The target is the bacterial protein GlcG. Its binding site combines short stretches of helix with loops, and presents hydrophobic patches, exposed backbone and several charged side chains.

Target sequence: MATKPILTLEDAKRVAAAADTEAQANAWKVVIAVVDDGGHLLYLQRSHDTQFGSVETAIAKAHAAVAFQRPTKASEDAVLSGRLIHLALPGVIPAEGGVPLMRDGLIVGGLGISGVRSFQDGQIAQAGANAL

Starting design, a 91-residue minibinder: DEEEREEDEEIARNFERIIRILLNQFVINRDWLRRSPPSSPEDKREVREEIRRWARLLRIIIRLYREFMRELAEDDDDDDEDEDEELRDRQ

This is the structural model for those sequences.
Amino acid sequence: MATKPILTLEDAKRVAAAADTEAQANAWKVVIAVVDDGGHLLYLQRSHDTQFGSVETAIAKAHAAVAFQRPTKASEDAVLSGRLIHLALPGVIPAEGGVPLMRDGLIVGGLGISGVRSFQDGQIAQAGANAL
Amino acid sequence: DEEEREEDEEIARNFERIIRILLNQFVINRDWLRRSPPSSPEDKREVREEIRRWARLLRIIIRLYREFMRELAEDDDDDDEDEDEELRDRQ
């Protein structure tokens, strides 16, 4: 029987708190979404004045990072470099701001950020992922 | 058949979802510029390049969506296949 570490709700809250700290240090208002390794939502927080369209976007970025085992920026870069076949993959999001969450070299979940410019979303996502 | 039609509809919905998400991101980027205009020429260049990158992504995805939907319509309707040739002859 193989075993794998899991992402707990407490882990998700720690990740989200670190992402939120980075966002607040820059006065950025965002949605922060954390999903488990099956892509199912564990934790969501939205700054109350962030447009609610960012909720779907943050969740989709977190899910895609797990589904494709890489940051969503990689899909963005692939499409821009002419690798359009990526767009046929269900669940792909070619927009920076989603990153895998790692424990012991394994993906245990995903983090997605939306609400500001894409590279700023990515900066927040990296700060969150670093706290795991 | 019905299974193929359902797969085609799912592909169309995936394109539409991606377009919706990218449009939302484009609006976010535009509104950010109004609230926090770039302060230096270097920042202005970076922001313009980012906007161009997003516009290119959106154009790519919309073009692919339109091509996919056109091919579905041509499979169901063959009476329009000479229309593009007529338009080219006038140019």

The binder meets the site with two helices. The first lies against the target's Thr57, Ile93, Pro94 and Val116, while the second covers the target's Val79, Leu80, Leu84 and Leu87 and reaches Arg117. All structures and changes in binding described here are computed, and none has been checked by experiment. Every mutation is in the binder, and each mutant is compared with the baseline, the best design up to that point.

I28V leaves predicted binding essentially unchanged. Valine, one carbon smaller, rests against the target's Gln51, Gly115 and Val116 just as isoleucine does. The baseline keeps Ile28.

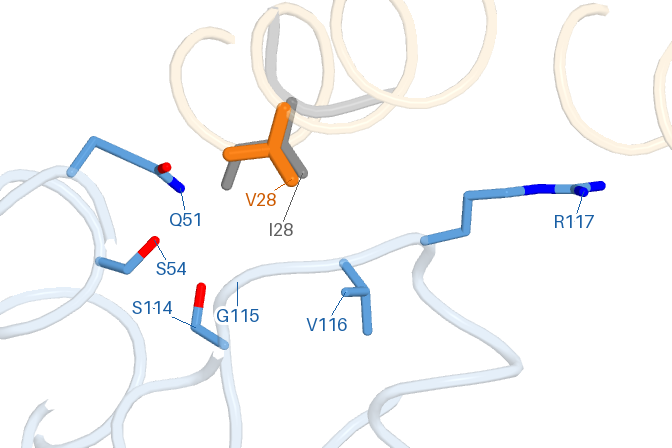
I28V beside the target's Gln51, Gly115 and Val116, with the old side chain gray, the new one orange and target residues blue. Throughout, dashed lines are the polar contacts of just the one model drawn; only those that persist from model to model count as bonds in the text.

I21V gives a predicted gain and becomes the baseline. Both side chains touch the target's Thr57 and Ile93, but the binder's Asn24 now hydrogen-bonds to the target's Ser54 and Thr57. The smaller residue may let the first helix settle more favorably, although a few packing contacts elsewhere disappear.

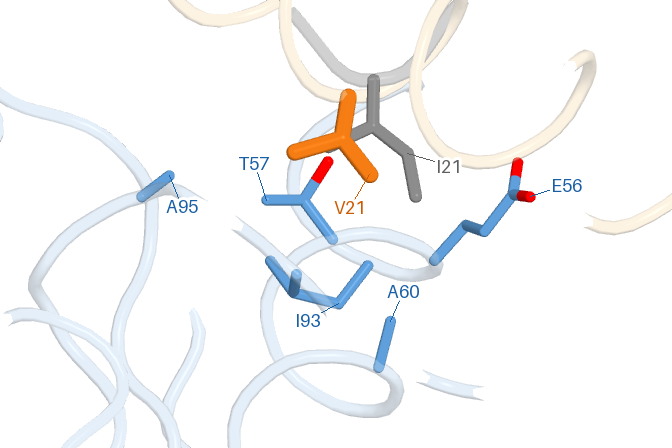
I21V near the target's Thr57 and Ile93.

N14H brings a predicted gain and is carried forward. Asparagine in this first-helix position hydrogen-bonds to the target backbone at Leu87, Leu89 and Gly91 and touches Pro90. Histidine keeps these interactions and extends the packing to Leu89, Gly91 and Val92. Its ring seems to fill the loop better while remaining polar.

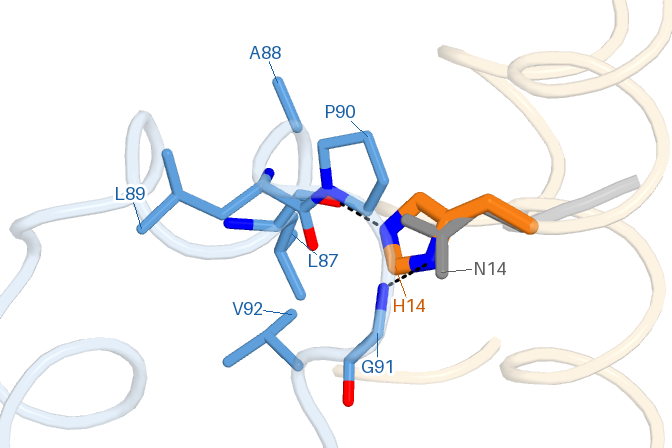
N14H at the target loop from Leu87 to Val92.

With W32M, predicted binding holds level. Tryptophan lies against the target's Arg117, and methionine touches both Arg117 and Val116, so a flexible nonpolar chain appears to serve as well as the ring. Trp32 stays.

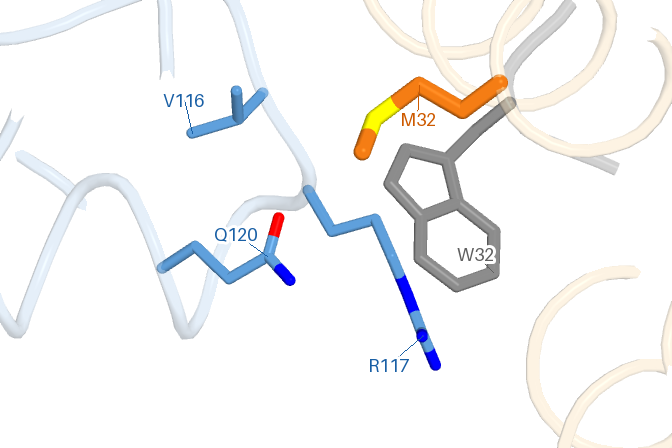
W32M beside the target's Val116 and Arg117.

E50S makes no appreciable predicted difference and is not kept. The second helix gives up its salt bridge from Glu50 to the target's Arg117. Serine touches the target's Phe119 instead, and the binder's Gln25 adds a hydrogen bond to the target's Ser118, which may compensate.

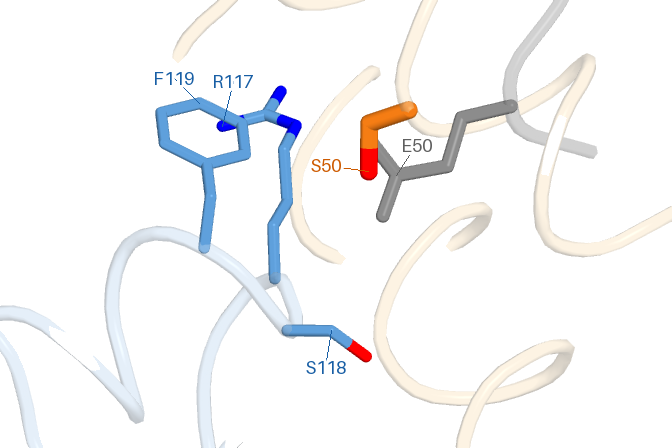
E50S near the target's Arg117 and Phe119.

Together, I18W and W54T produce a predicted loss. The binder's Trp18 trades isoleucine's contact with the target's Pro94 for Leu87 and Val92, bonding to the latter's backbone. The binder's Thr54 loses tryptophan's packing against the target's Glu76, Ala95 and Ser118. His14 of the binder also loses its bonds to the loop. Crowding at 18 or a gap at 54 could be responsible, and neither mutation is kept.

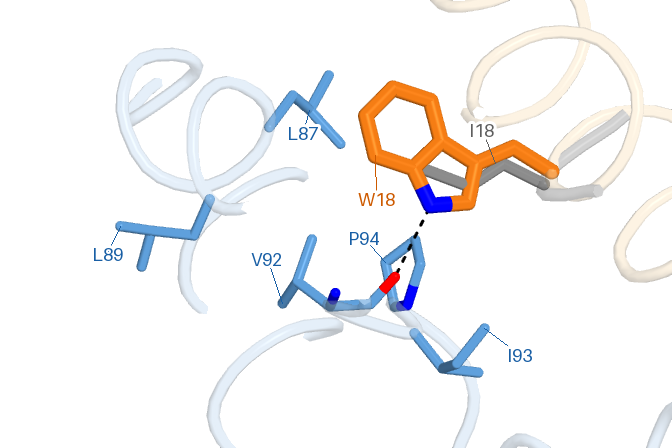
I18W among the target's Leu87, Val92 and Pro94.

The mutant carrying H14Y and E50S shows a predicted loss and is set aside. Tyrosine retains the hydrogen bond to the target's Leu87 backbone but not those to Leu89 and Gly91, and Ser50 makes no lasting contact. Because E50S alone is neutral, the likelier cause is tyrosine, whose longer side chain may suit the loop poorly.

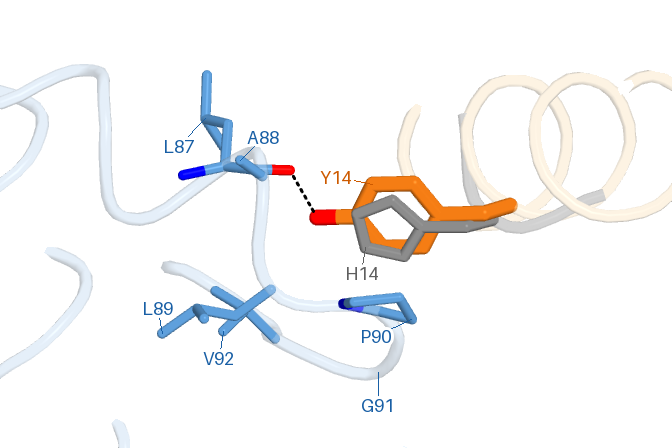
H14Y beside the target's Leu87, Pro90 and Gly91.

L57R is neutral in the prediction. Arginine preserves leucine's contact with the target's Val79, touches Leu80 and forms a salt bridge with Glu76. These additions bring no net benefit, perhaps because the binder's Asn24 loses a hydrogen bond to the target's Gln51. Leucine remains.

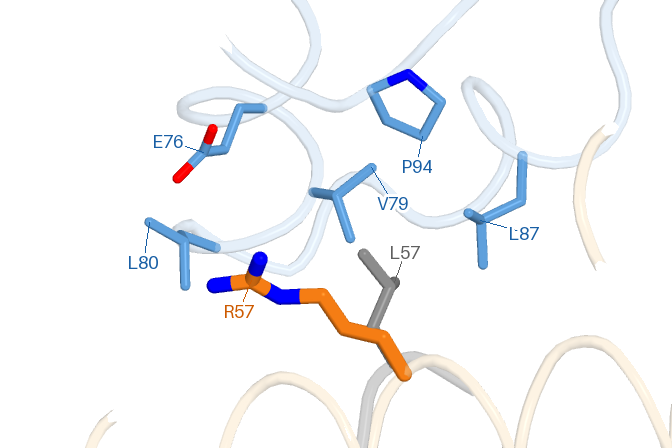
L57R near the target's Glu76, Val79 and Leu80.

A predicted loss follows from combining Q25E and E50D, so both are dropped. The binder's Gln25 hydrogen-bonds to the target's Val116 backbone, plausibly as a donor, a role glutamate cannot fill. Glu25 instead interacts with the target's Lys61 and Ser118, but sits near the like-charged Asp121. Asp50 keeps the salt bridge to the target's Arg117 without glutamate's packing. Either change could contribute.

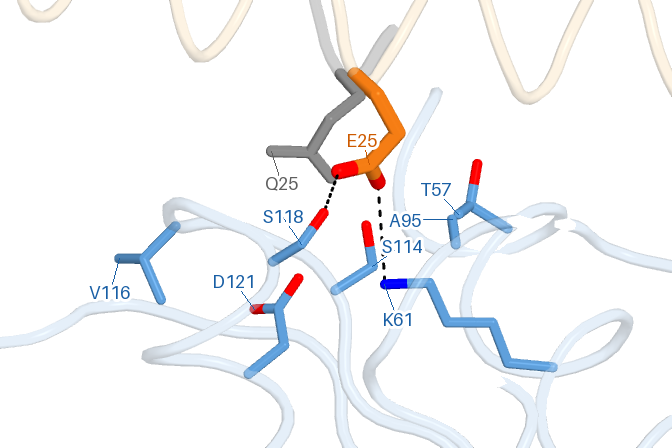
Q25E among the target's Lys61, Val116, Ser118 and Asp121.

R20N with V27Q yields a predicted gain, and both enter the baseline. Asn20 abandons arginine's salt bridge to the target's Glu56, while Gln27, like valine, only grazes the target's Gln51. These contacts do not explain the result. Elsewhere, the binder's Arg17 meets the target's Ile93 and its Asn24 bonds to the target's Ser54 backbone, but neither mutation can be credited alone.

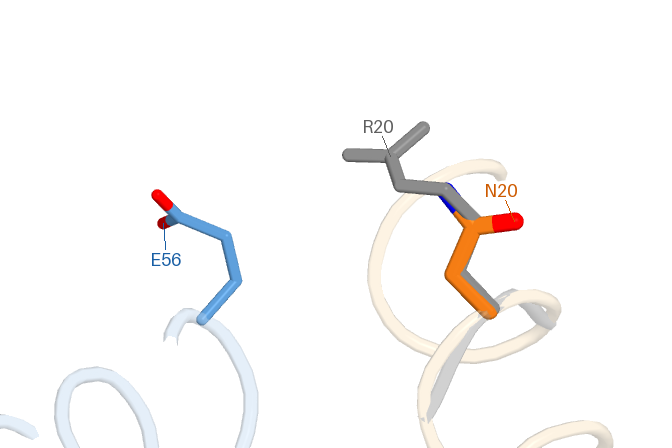
R20N opposite the target's Glu56.

Pairing N24S with Q25N causes a large predicted loss. The binder's Asn24 hydrogen-bonds to the target's Gln51, Ser54 and Ser114, whereas serine keeps only Gln51. Asn25 loses glutamine's bond to the target's Val116 backbone and merely brushes Ala95. Both replacements are shorter and probably cannot span this polar network, though their separate effects are unknown. The original pair stays.

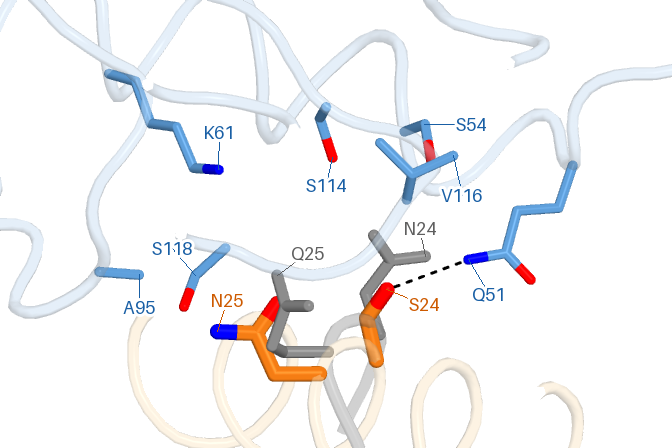
N24S and Q25N near the target's Gln51, Ser54, Ser114 and Val116.

D77G has no clear predicted effect and is not adopted. Neither aspartate nor glycine at this second-helix position makes sustained contact with the target.

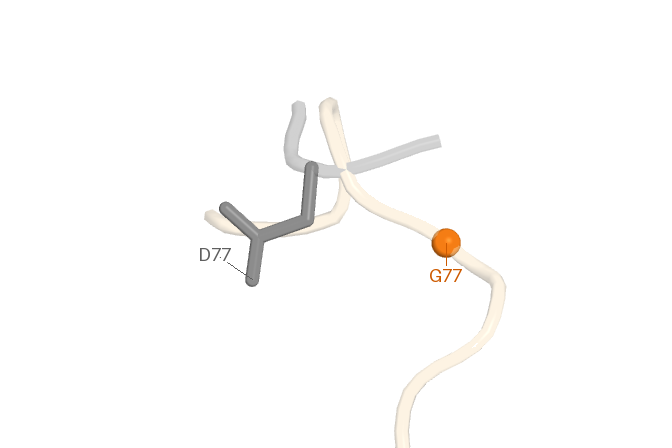
D77G, with the old binder laid onto the new pose and no target residue close enough to draw.

E50V results in a predicted loss, and glutamate is retained. Valine cannot form the salt bridge and hardly reaches the target's Arg117. Since serine is tolerated on an earlier baseline, the missing charge is probably not the whole explanation. A nonpolar, β-branched residue may be ill suited to this helical position beside a charged partner.

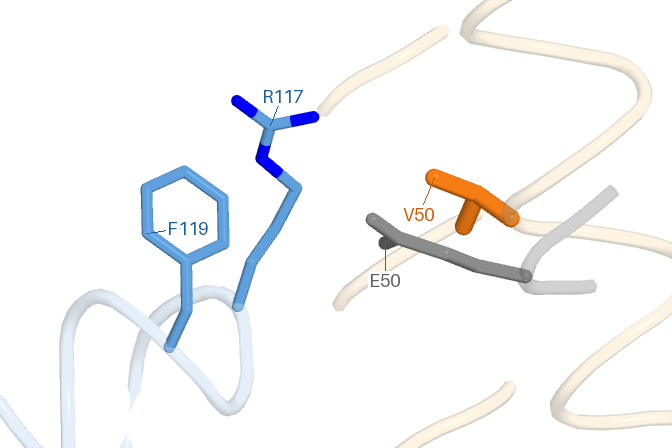
E50V near the target's Arg117 and Phe119.

Predicted binding is indifferent to E42A. Neither side chain engages the target from this part of the second helix, and Glu42 remains.

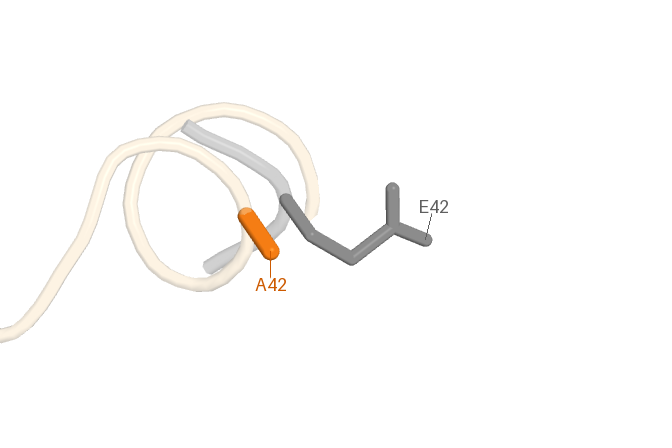
E42A, with no target residue close enough to draw.

H14V incurs a large predicted loss and is discarded. Histidine both bonds to and nestles against the target loop from Leu87 to Val92. Valine, short and without a polar group, maintains no contact there.

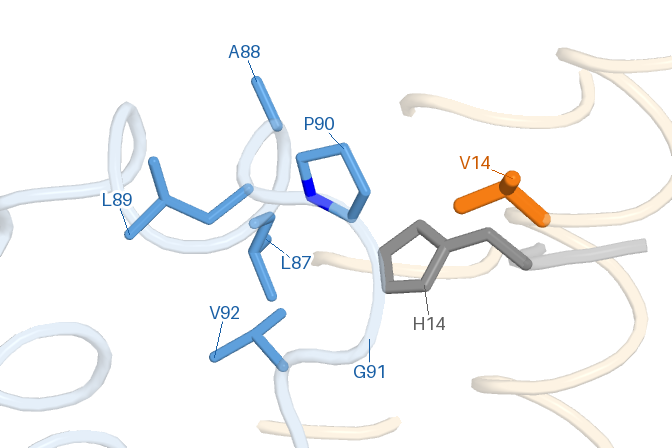
H14V facing the target's Leu87 to Val92.

For H14M, the prediction is a large loss, so His14 stays. Methionine is long enough to touch the target's Pro90 but makes none of histidine's backbone hydrogen bonds. Taken with the asparagine, tyrosine and valine results, this suggests that the loop needs well-placed hydrogen bonding more than bulk.

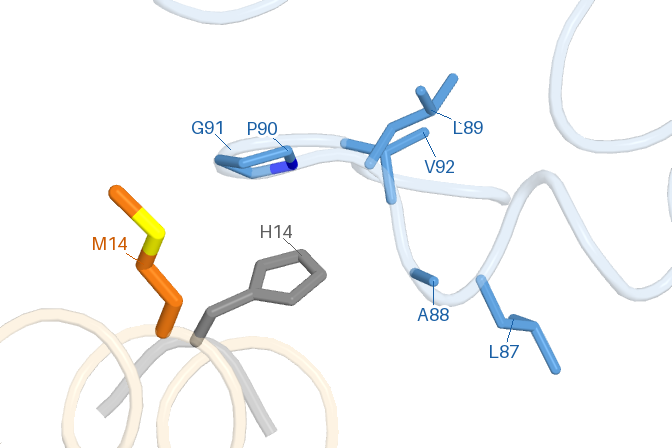
H14M beside the target's Leu89, Pro90 and Gly91.

I61A delivers a predicted gain and joins the baseline. Isoleucine and alanine alike only skim the target's Leu87, and the new contacts arise on the first helix. The binder's Phe15 meets the target's Ala88, its Ile18 meets Ile93, and its Gln27 hydrogen-bonds to Gln51. Removing bulk from the second helix may allow the first to seat better.

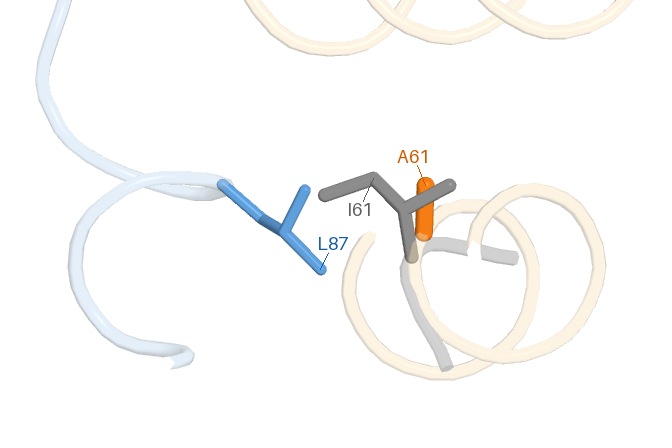
I61A next to the target's Leu87.

N20K leaves the prediction about where it was. Lysine restores a salt bridge to the target's Glu56, which asparagine scarcely contacts. Such a pair may gain little over interacting with water, and Asn20 is kept.

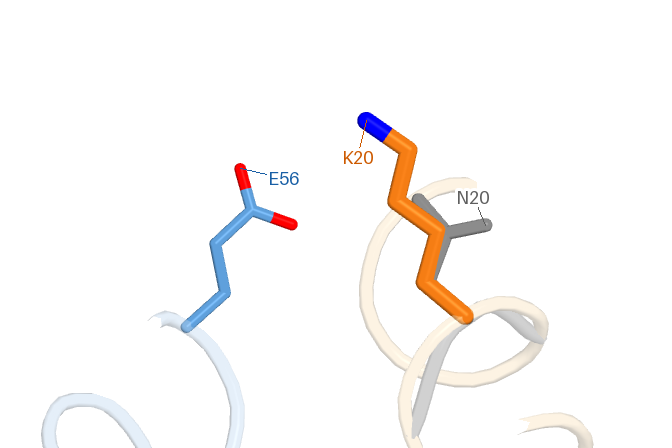
N20K opposite the target's Glu56.

V47I amounts to no real predicted change. The binder's Val47 rests against the target's Arg117, and isoleucine, though larger, makes only glancing contact. Valine stays.

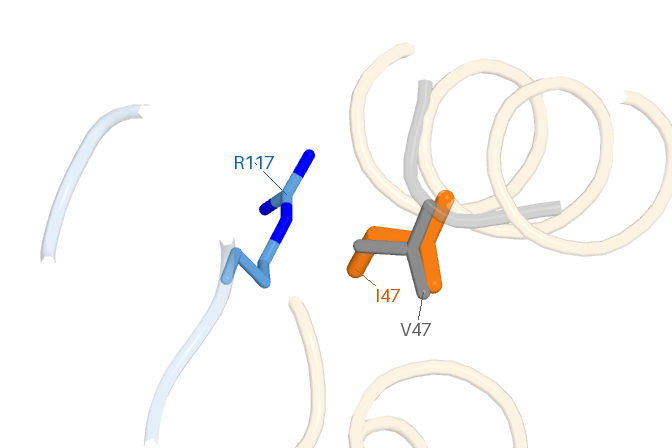
V47I beside the target's Arg117.

The best design overall carries N14H, R20N, I21V, V27Q and I61A. It shows a large predicted gain over the starting design, and its interface is modelled with confidence.

Final design: DEEEREEDEEIARHFERIINVLLNQFQINRDWLRRSPPSSPEDKREVREEIRRWARLLRIAIRLYREFMRELAEDDDDDDEDEDEELRDRQ

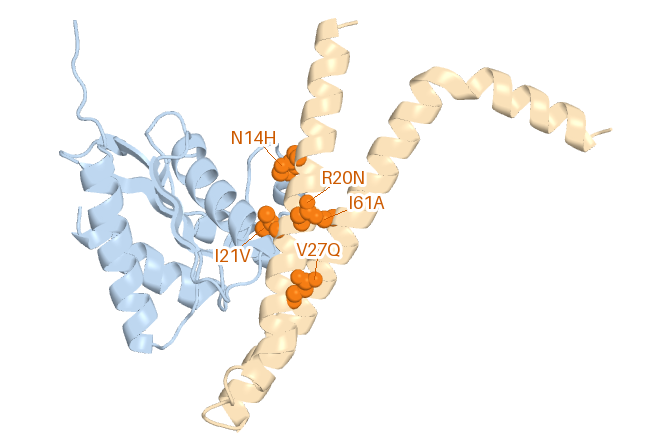
The final complex, with the target pale blue, the binder pale orange and side chains that differ from the start as orange spheres.

For this target, the predictions favor precisely placed polar groups on the first helix. Histidine is the best residue tried at binder position 14, bonding to the target backbone at Leu87, Leu89 and Gly91 while packing into the loop. Asn24 and Gln25 of the binder supply amides that reach the target's Gln51, Ser54, Thr57, Ser114 and Val116. Around them, the models favor nonpolar contacts from the binder's Ile18 and Val21 to the target's Ile93, with Trp54, Leu57, Ile60 and Leu64 lining the second helix. Smaller residues are preferred at 21 and 61, while 28 and 32 accept the nonpolar alternatives tried.

Added salt bridges from binder positions 20 and 57 bring no predicted advantage, and position 50 does best with glutamate or serine. The predictions argue against valine or methionine at 14, probably tyrosine there too, and valine at 50. They also disfavor shortening 24 and 25 together, pairing Glu25 with Asp50, and combining a bulky Trp18 with a small Thr54.